# Side-chain replacements in a minibinder against an ArnR1-like protein

The target was an archaeal ArnR1-like winged helix-turn-helix domain-containing protein, or possibly one domain of it.

Target sequence: MTLKRDKLSIISEILQKCIGGATKTAIVYQVNLNFKTVNPYLDLLIARGLIEISQGSTVTYTTTEKGIKLLEDLKRVHDVLKETSEQD

Starting binder sequence: KLHHLKGIQKIIKFLKKEVKKIKNKKLKKFLKSYVKELEEMVEEDDDEDEIKELVVDLYNFMKSKGLLSKKKQREMKKLMAEFYEELKNQ

Here is the predicted structure of the unmutated complex.
């Protein structure tokens, strides 16, 4: 049985993976999504300046400084909620 | 339109063959699913740029995981070049 991840958890995983650059396939493999379902996340993150796209020999996605700050904030929120939700 | 091109059909056949050889169960399952998604995108005549991106990403991913011998890397590159040439000519 697979538990459904929330949107913010998926965003955190993508931001973490894209530190130093990642291809779309590497992202999909790491976060256990598929090619089509990752696209709206990448589009959102690019539109918000949280990752940037590079068009070199392969297309790569790299977490920006703003993205790193958001990732740190998401980790703090997750840590606070984990402490309270572990009462389950 | 896209499903009629010989190049992409050869690429899909090549990928299915190479994925069957994979020993790592998690990696094999992922790549089987990913190749199936590529095949469905081609059959539904999805966006050409997304299909090209997926093909390049699949090649580079399999190469980085050591799943393609140098002979197979050259074979895949030849098929990719054939596909790109067909796209230019339509």
């Amino acid at each position: 049985m697979t538990l459904k991840r929330d949107k913010l958890s998926i965003i955190s995983e993508i931001l973490q993976k894209c530190i130093g650059g990642a291809t779309k396939t590497a992202i999909v493999y790491q976060v256990n999504l598929n090619f089509k379902t990752v696209n709206p996340y990448l589009d959102l993150l690019i539109a918000r300046g949280l990752i940037e796209i590079s068009q070199g020999s392969t297309v790569t996605y790299t977490t920006t400084e703003k993205g790193i700050k958001l990732l740190e904030d998401l980790k703090r929120v997750h840590d606070v909620l984990k402490e309270t939700s572990e009462q389950d | 339109k896209l499903h009629h091109l010989k190049g992409i059909q050869k690429i899909i056949k090549f990928l299915k063959k190479e994925v069957k050889k994979i020993k790592n169960k998690k990696l094999k399952k992922f790549l089987k699913s990913y190749v199936k998604e590529l095949e469905e995108m081609v059959e539904e005549d999805d966006d050409e740029d997304e299909i090209k991106e997926l093909v390049v990403d699949l090649y580079n991913f399999m190469k980085s995981k050591g799943l393609l011998s140098k002979k197979k890397q050259r074979e895949m590159k030849k098929l990719m070049a054939e596909f790109y040439e067909e796209l230019k000519n339509q």

Every structure and binding effect described here was predicted by computation rather than measured.

## Round 1: Y34F

The predicted interface of Y34F was about as good as that of the starting design, which remained the incumbent. In binder helix 2, Tyr34 had hydrogen-bonded to target Thr25 and packed against Thr25, Val28 and Phe35. Phenylalanine kept only the packing on Thr25 and Phe35, while contacts elsewhere were both gained and lost. The hydroxyl therefore appeared dispensable.

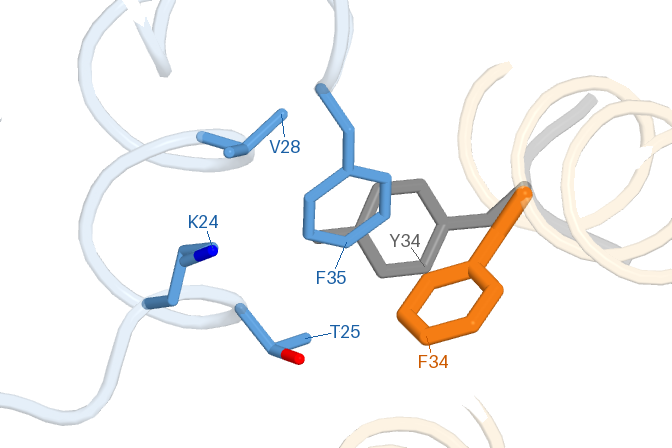
Y34F, with the old side chain gray, the new one orange, and target Lys24, Thr25, Val28 and Phe35 blue. In every panel, a dashed line is a polar contact in that particular model; the text goes by what most predictions agree on, which may be fewer bonds.

## Round 2: E50F

In silico, the affinity of E50F fell far below the incumbent's. Glu50, in binder helix 3, had hydrogen-bonded to target Asn39, which a phenyl ring cannot do. The variant could not be placed reliably on the target, so the importance of this polar contact was only an inference.

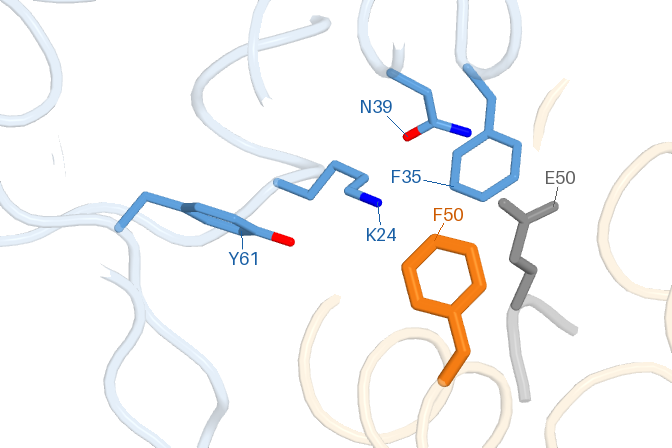
E50F beside target Lys24, Phe35, Asn39 and Tyr61.

## Round 3: F30L/E53F

F30L/E53F pushed predicted binding sharply downward. Binder Phe30 had rested against target Thr25, Val28 and Tyr29, and binder Glu53 had formed a salt bridge with target Lys24. No dependable arrangement of the complex emerged. Losing the broad aromatic surface, the charge pair or both could have been responsible.

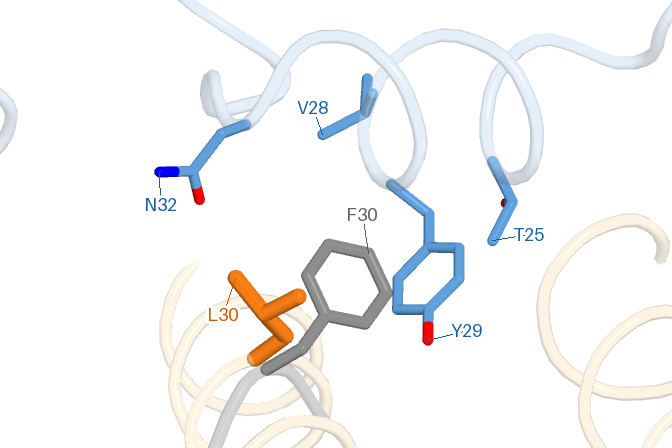
F30L with target Thr25, Val28, Tyr29 and Asn32.

## Round 4: D57T/N60Y

The modelled interface of D57T/N60Y was likely worse than the incumbent's. In binder helix 3, Asp57 had packed against target Thr25 and hydrogen-bonded to its backbone, while Asn60 had only grazed target Thr58. A branched threonine or a bulky tyrosine may have fitted poorly, but the variant's position was uncertain and the two effects were inseparable.

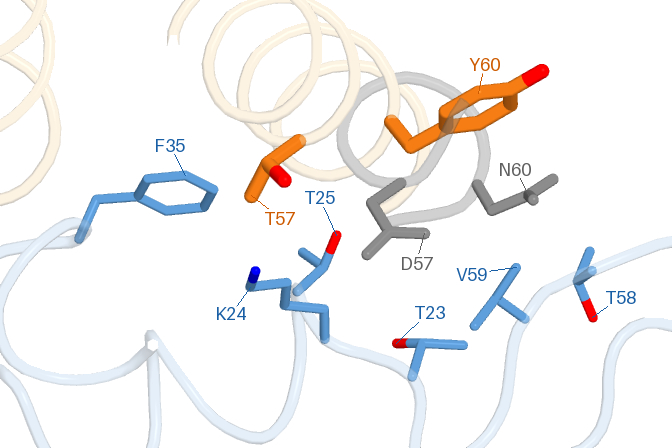
D57T/N60Y near target Thr23, Lys24, Thr25, Phe35, Thr58 and Val59.

## Round 5: M41Y/E50F

Computed affinity declined steeply with M41Y/E50F. Met41, in binder helix 2, had lain against target Phe35 and Lys36, but the variant's contacts could not be established. Since E50F alone had already caused a large decline, the result showed only that tyrosine at binder position 41 did not rescue it.

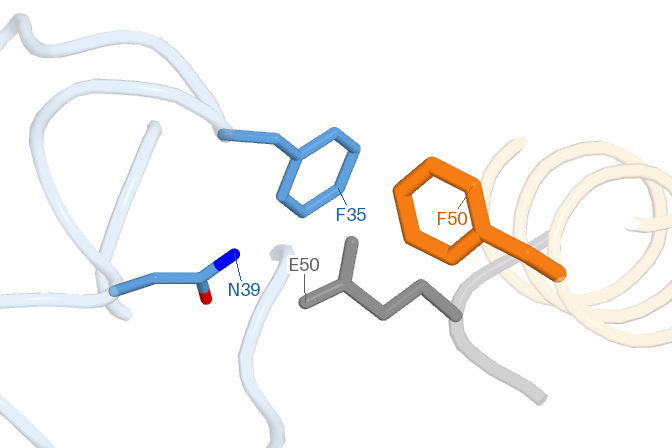
E50F with target Phe35 and Asn39.

## Round 6: E37F/E50I

E37F/E50I drove expected binding far lower. Glu37, in binder helix 2, had packed against target Asn34 and Phe35 and hydrogen-bonded to the backbone of Phe35 and Lys36. Carboxylates suit the exposed amides near the start of a helix. Nonpolar replacements could supply neither these bonds nor binder Glu50's bond to target Asn39, although without a trustworthy model of the complex neither could be singled out.

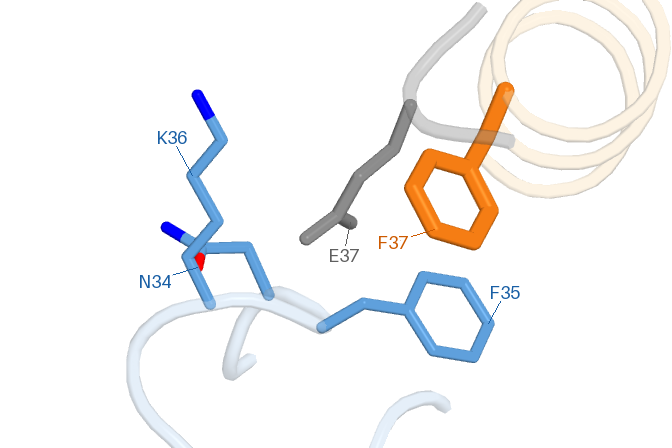
E37F beside target Asn34, Phe35 and Lys36.

## Round 7: L54I

The interface of L54I was predicted to be better, and this variant became the incumbent. Like leucine, isoleucine in binder helix 3 packed against target Phe35. Binder Glu50 gained a salt bridge to target Lys24, and binder Glu53 and Asp57 gained packing on target Val59 and Thr23, respectively, while binder Asp46 lost its salt bridge to target Lys36. Branching closer to the backbone may have seated the helix more favorably.

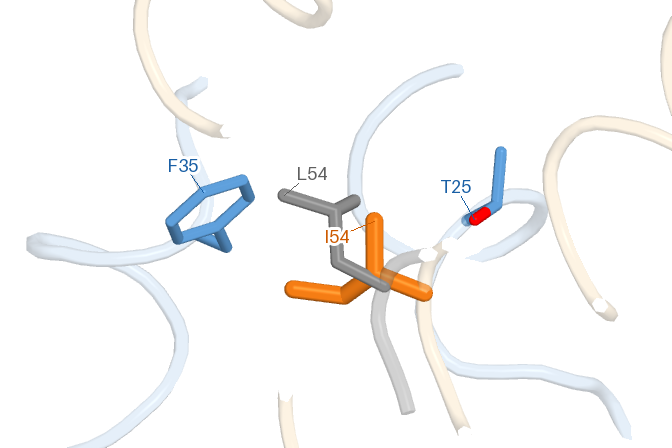
L54I with target Thr25 and Phe35.

## Round 8: D57K

In silico, affinity dropped heavily with D57K. The incumbent's Asp57 had packed against target Thr23 and Thr25, hydrogen-bonding to the Thr25 side chain and the backbone of Lys24 and Thr25. Lysine is long, positive and unable to accept hydrogen bonds, which may explain why the variant found no well-defined placement.

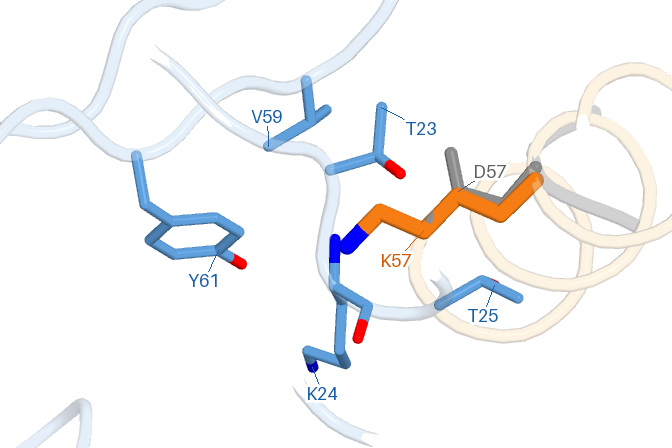
D57K, laid onto the earlier design's pose, with target Thr23, Lys24, Thr25, Val59 and Tyr61.

## Round 9: E53Y

E53Y moved predicted binding downward. Tyrosine preserved binder Glu53's packing against target Val59 but gave up the salt bridge to target Lys24 and the hydrogen bond to target Tyr61. Binder Asp57 also lost its packing and backbone bond with target Thr25. The ring apparently could not compensate for the disrupted polar network.

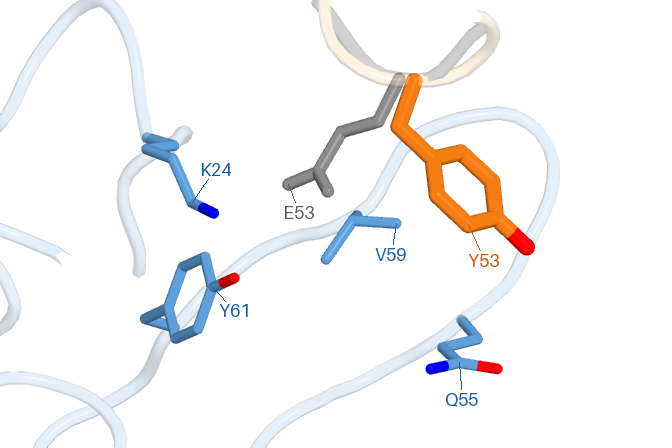
E53Y near target Lys24, Gln55, Val59 and Tyr61.

## Round 10: L27F/E50L

The computed interface of L27F/E50L was far worse than the incumbent's. Binder Leu27 had touched target Tyr29, and binder Glu50 had linked target Lys24 and Asn39. The new contacts were unresolved. The decline resembled those of earlier variants lacking Glu50, although the larger side chain at binder position 27 might also have contributed.

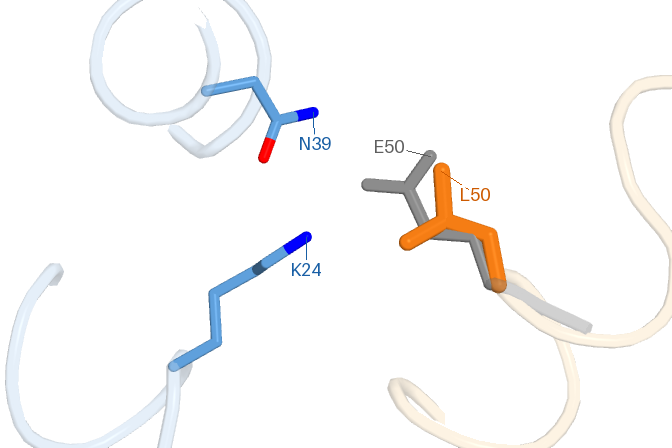
E50L, laid onto the earlier design's pose, with target Lys24 and Asn39.

## Round 11: D57N

Modelled affinity declined greatly with D57N. Asparagine is about the size of aspartate but exchanges one accepting oxygen for a donating amide group. That group may have been a poor match for the backbone of target Lys24 and Thr25, though no reliable structure was obtained to support the idea.

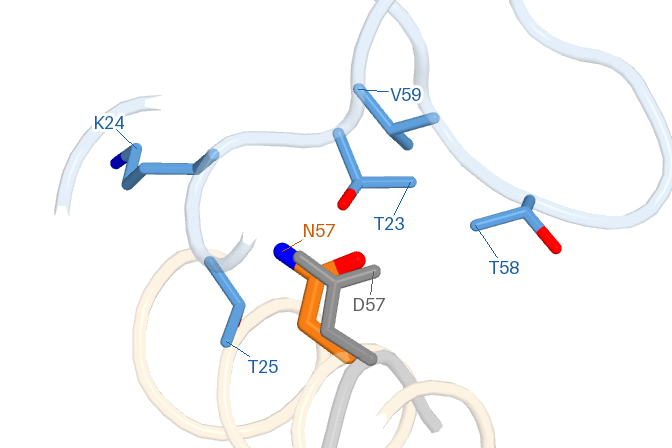
D57N beside target Thr23, Lys24, Thr25, Thr58 and Val59.

## Round 12: N60H

N60H pushed predicted binding upward and joined L54I in the incumbent. Where binder Asn60 had scarcely reached Thr58 in a target loop, histidine packed against it. The compact, polar ring probably extended the contact surface of binder helix 3.

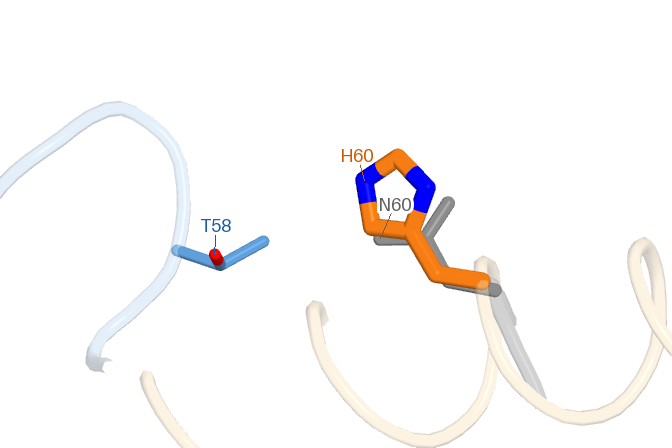
N60H with target Thr58.

## Round 13: Y34N

The predicted interface of Y34N was much poorer than the incumbent's. Asparagine lost tyrosine's contacts with target Thr25 and Val28, packing on target Asn34 and Phe35 and hydrogen-bonding to the Phe35 backbone. The binder shifted, and its Phe30 exchanged target Thr25 for Phe35. Its Glu37 lost hold of target Phe35 while gaining packing and a salt bridge with Lys36. A polar amide here seemed to encourage a less favorable alignment.

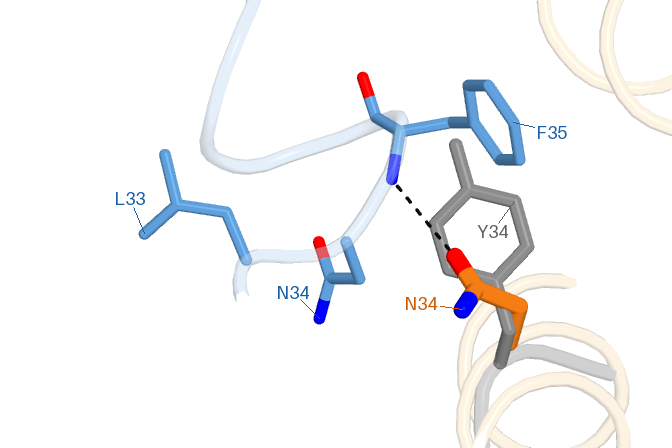
Y34N, with the old binder laid onto the new pose, beside target Leu33, Asn34 and Phe35.

## Round 14: Y34A

In silico, affinity improved with Y34A, and the replacement was carried forward. Alanine retained only the packing against target Phe35, giving up tyrosine's contacts with Thr25 and Val28, so the contacts alone did not explain the gain. A small, nonpolar residue that favors helices may have let the surfaces settle together without introducing a competing hydrogen bond.

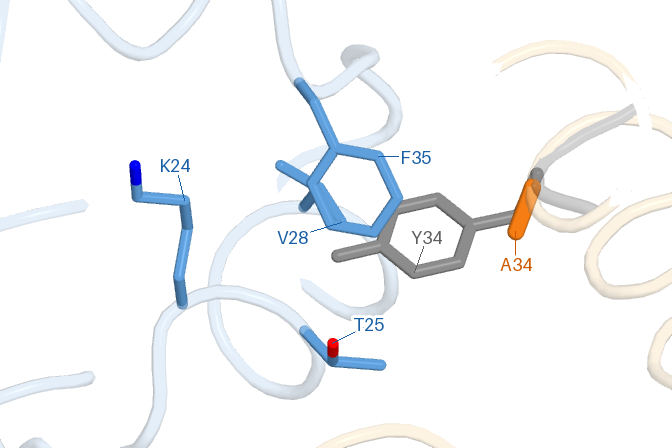
Y34A near target Lys24, Thr25, Val28 and Phe35.

## Round 15: K26R

K26R left expected binding essentially where it was and was not retained. Lys26, in binder helix 2, had packed against target Tyr29. Arginine did the same and added hydrogen bonds to that residue's backbone and side chain. These may have offered little advantage over bonds to water.

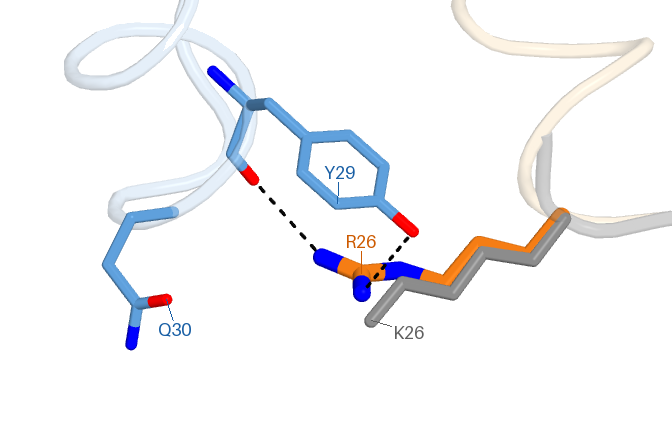
K26R with target Tyr29 and Gln30.

## Round 16: Y84F

The modelled interface of Y84F was on par with that of the incumbent, which stayed in place. Neither residue at this position in binder helix 4 made a persistent contact with the target, consistent with the lack of effect.

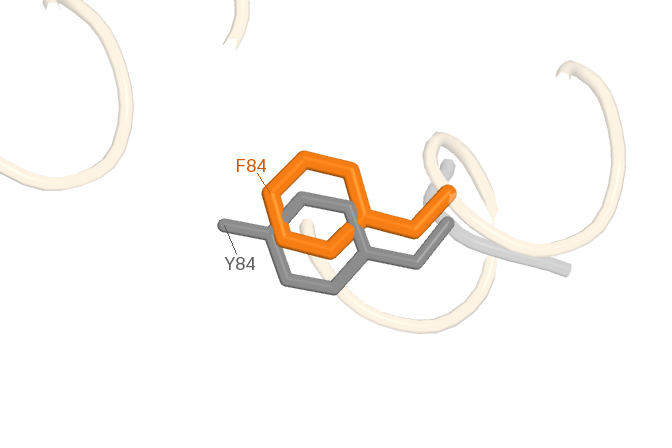
Y84F, with no target residue close enough to be drawn.

## Round 17: D57S/K78A

Computed affinity improved with D57S/K78A, and both replacements were kept. Serine preserved aspartate's packing and hydrogen bonds with target Thr25, but not its contacts with Thr23 and Lys24. Binder Leu58 gained a backbone hydrogen bond to target Thr25, binder His60 a hydrogen bond to target Thr58, and binder Glu53 packing on target Tyr61.

The smaller serine may have allowed a closer approach. Position 78, in binder helix 4, made no lasting target contact before or after, but neither replacement was tested alone, so the gain belonged to the pair.

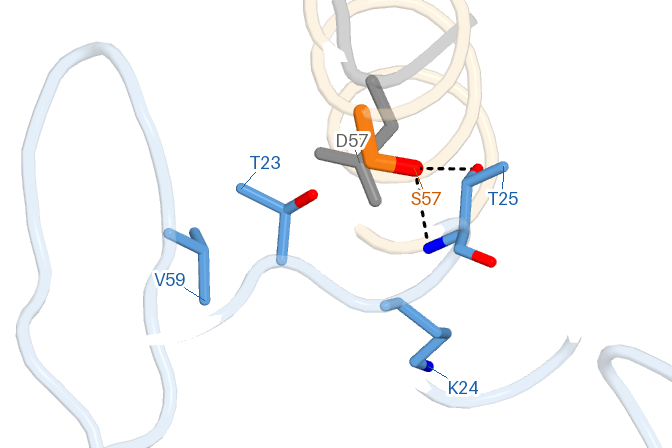
D57S beside target Thr23, Lys24, Thr25 and Val59.

## The resulting design and the target's preferences

The best design combined Y34A/L54I/D57S/N60H/K78A. It was predicted to bind far better than the start, and its interface was modelled with confidence.

Final binder sequence: KLHHLKGIQKIIKFLKKEVKKIKNKKLKKFLKSAVKELEEMVEEDDDEDEIKEIVVSLYHFMKSKGLLSKKKQREMKALMAEFYEELKNQ

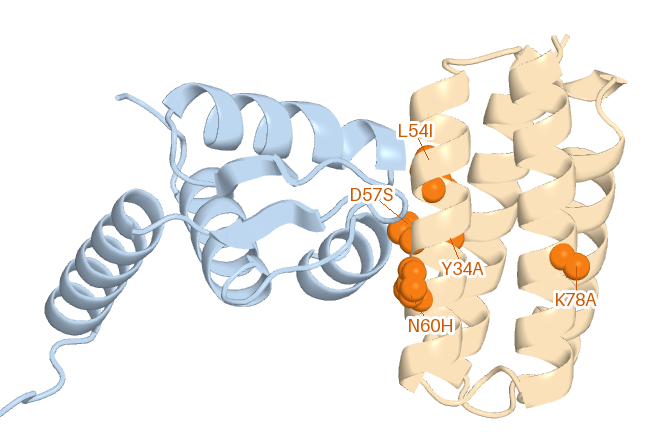
The whole final complex, with the target pale blue, the binder pale orange and side chains that differ from the start as orange spheres.

The predictions favored a nonpolar face on binder helices 2 and 3. Leu27, Phe30 and Phe61 together covered target Thr25, Val28 and Tyr29, while binder Ala34, Ile54 and Leu58 met target Phe35. Isoleucine was preferred to leucine at position 54, and alanine to tyrosine at position 34.

Around that face, the favored designs kept three glutamates: Glu37 for the backbone of target Phe35 and Lys36, Glu50 for target Lys24 and Asn39, and Glu53 for target Lys24 and Tyr61. Binder position 57 suited a short side chain offering oxygen to target Thr25, either aspartate or serine (tested only with K78A), and position 60 suited histidine against target Thr58.

The predictions disfavored hydrophobic replacements for those glutamates, although Glu37 was never changed alone. They also argued against lysine or asparagine at binder position 57 and asparagine at position 34.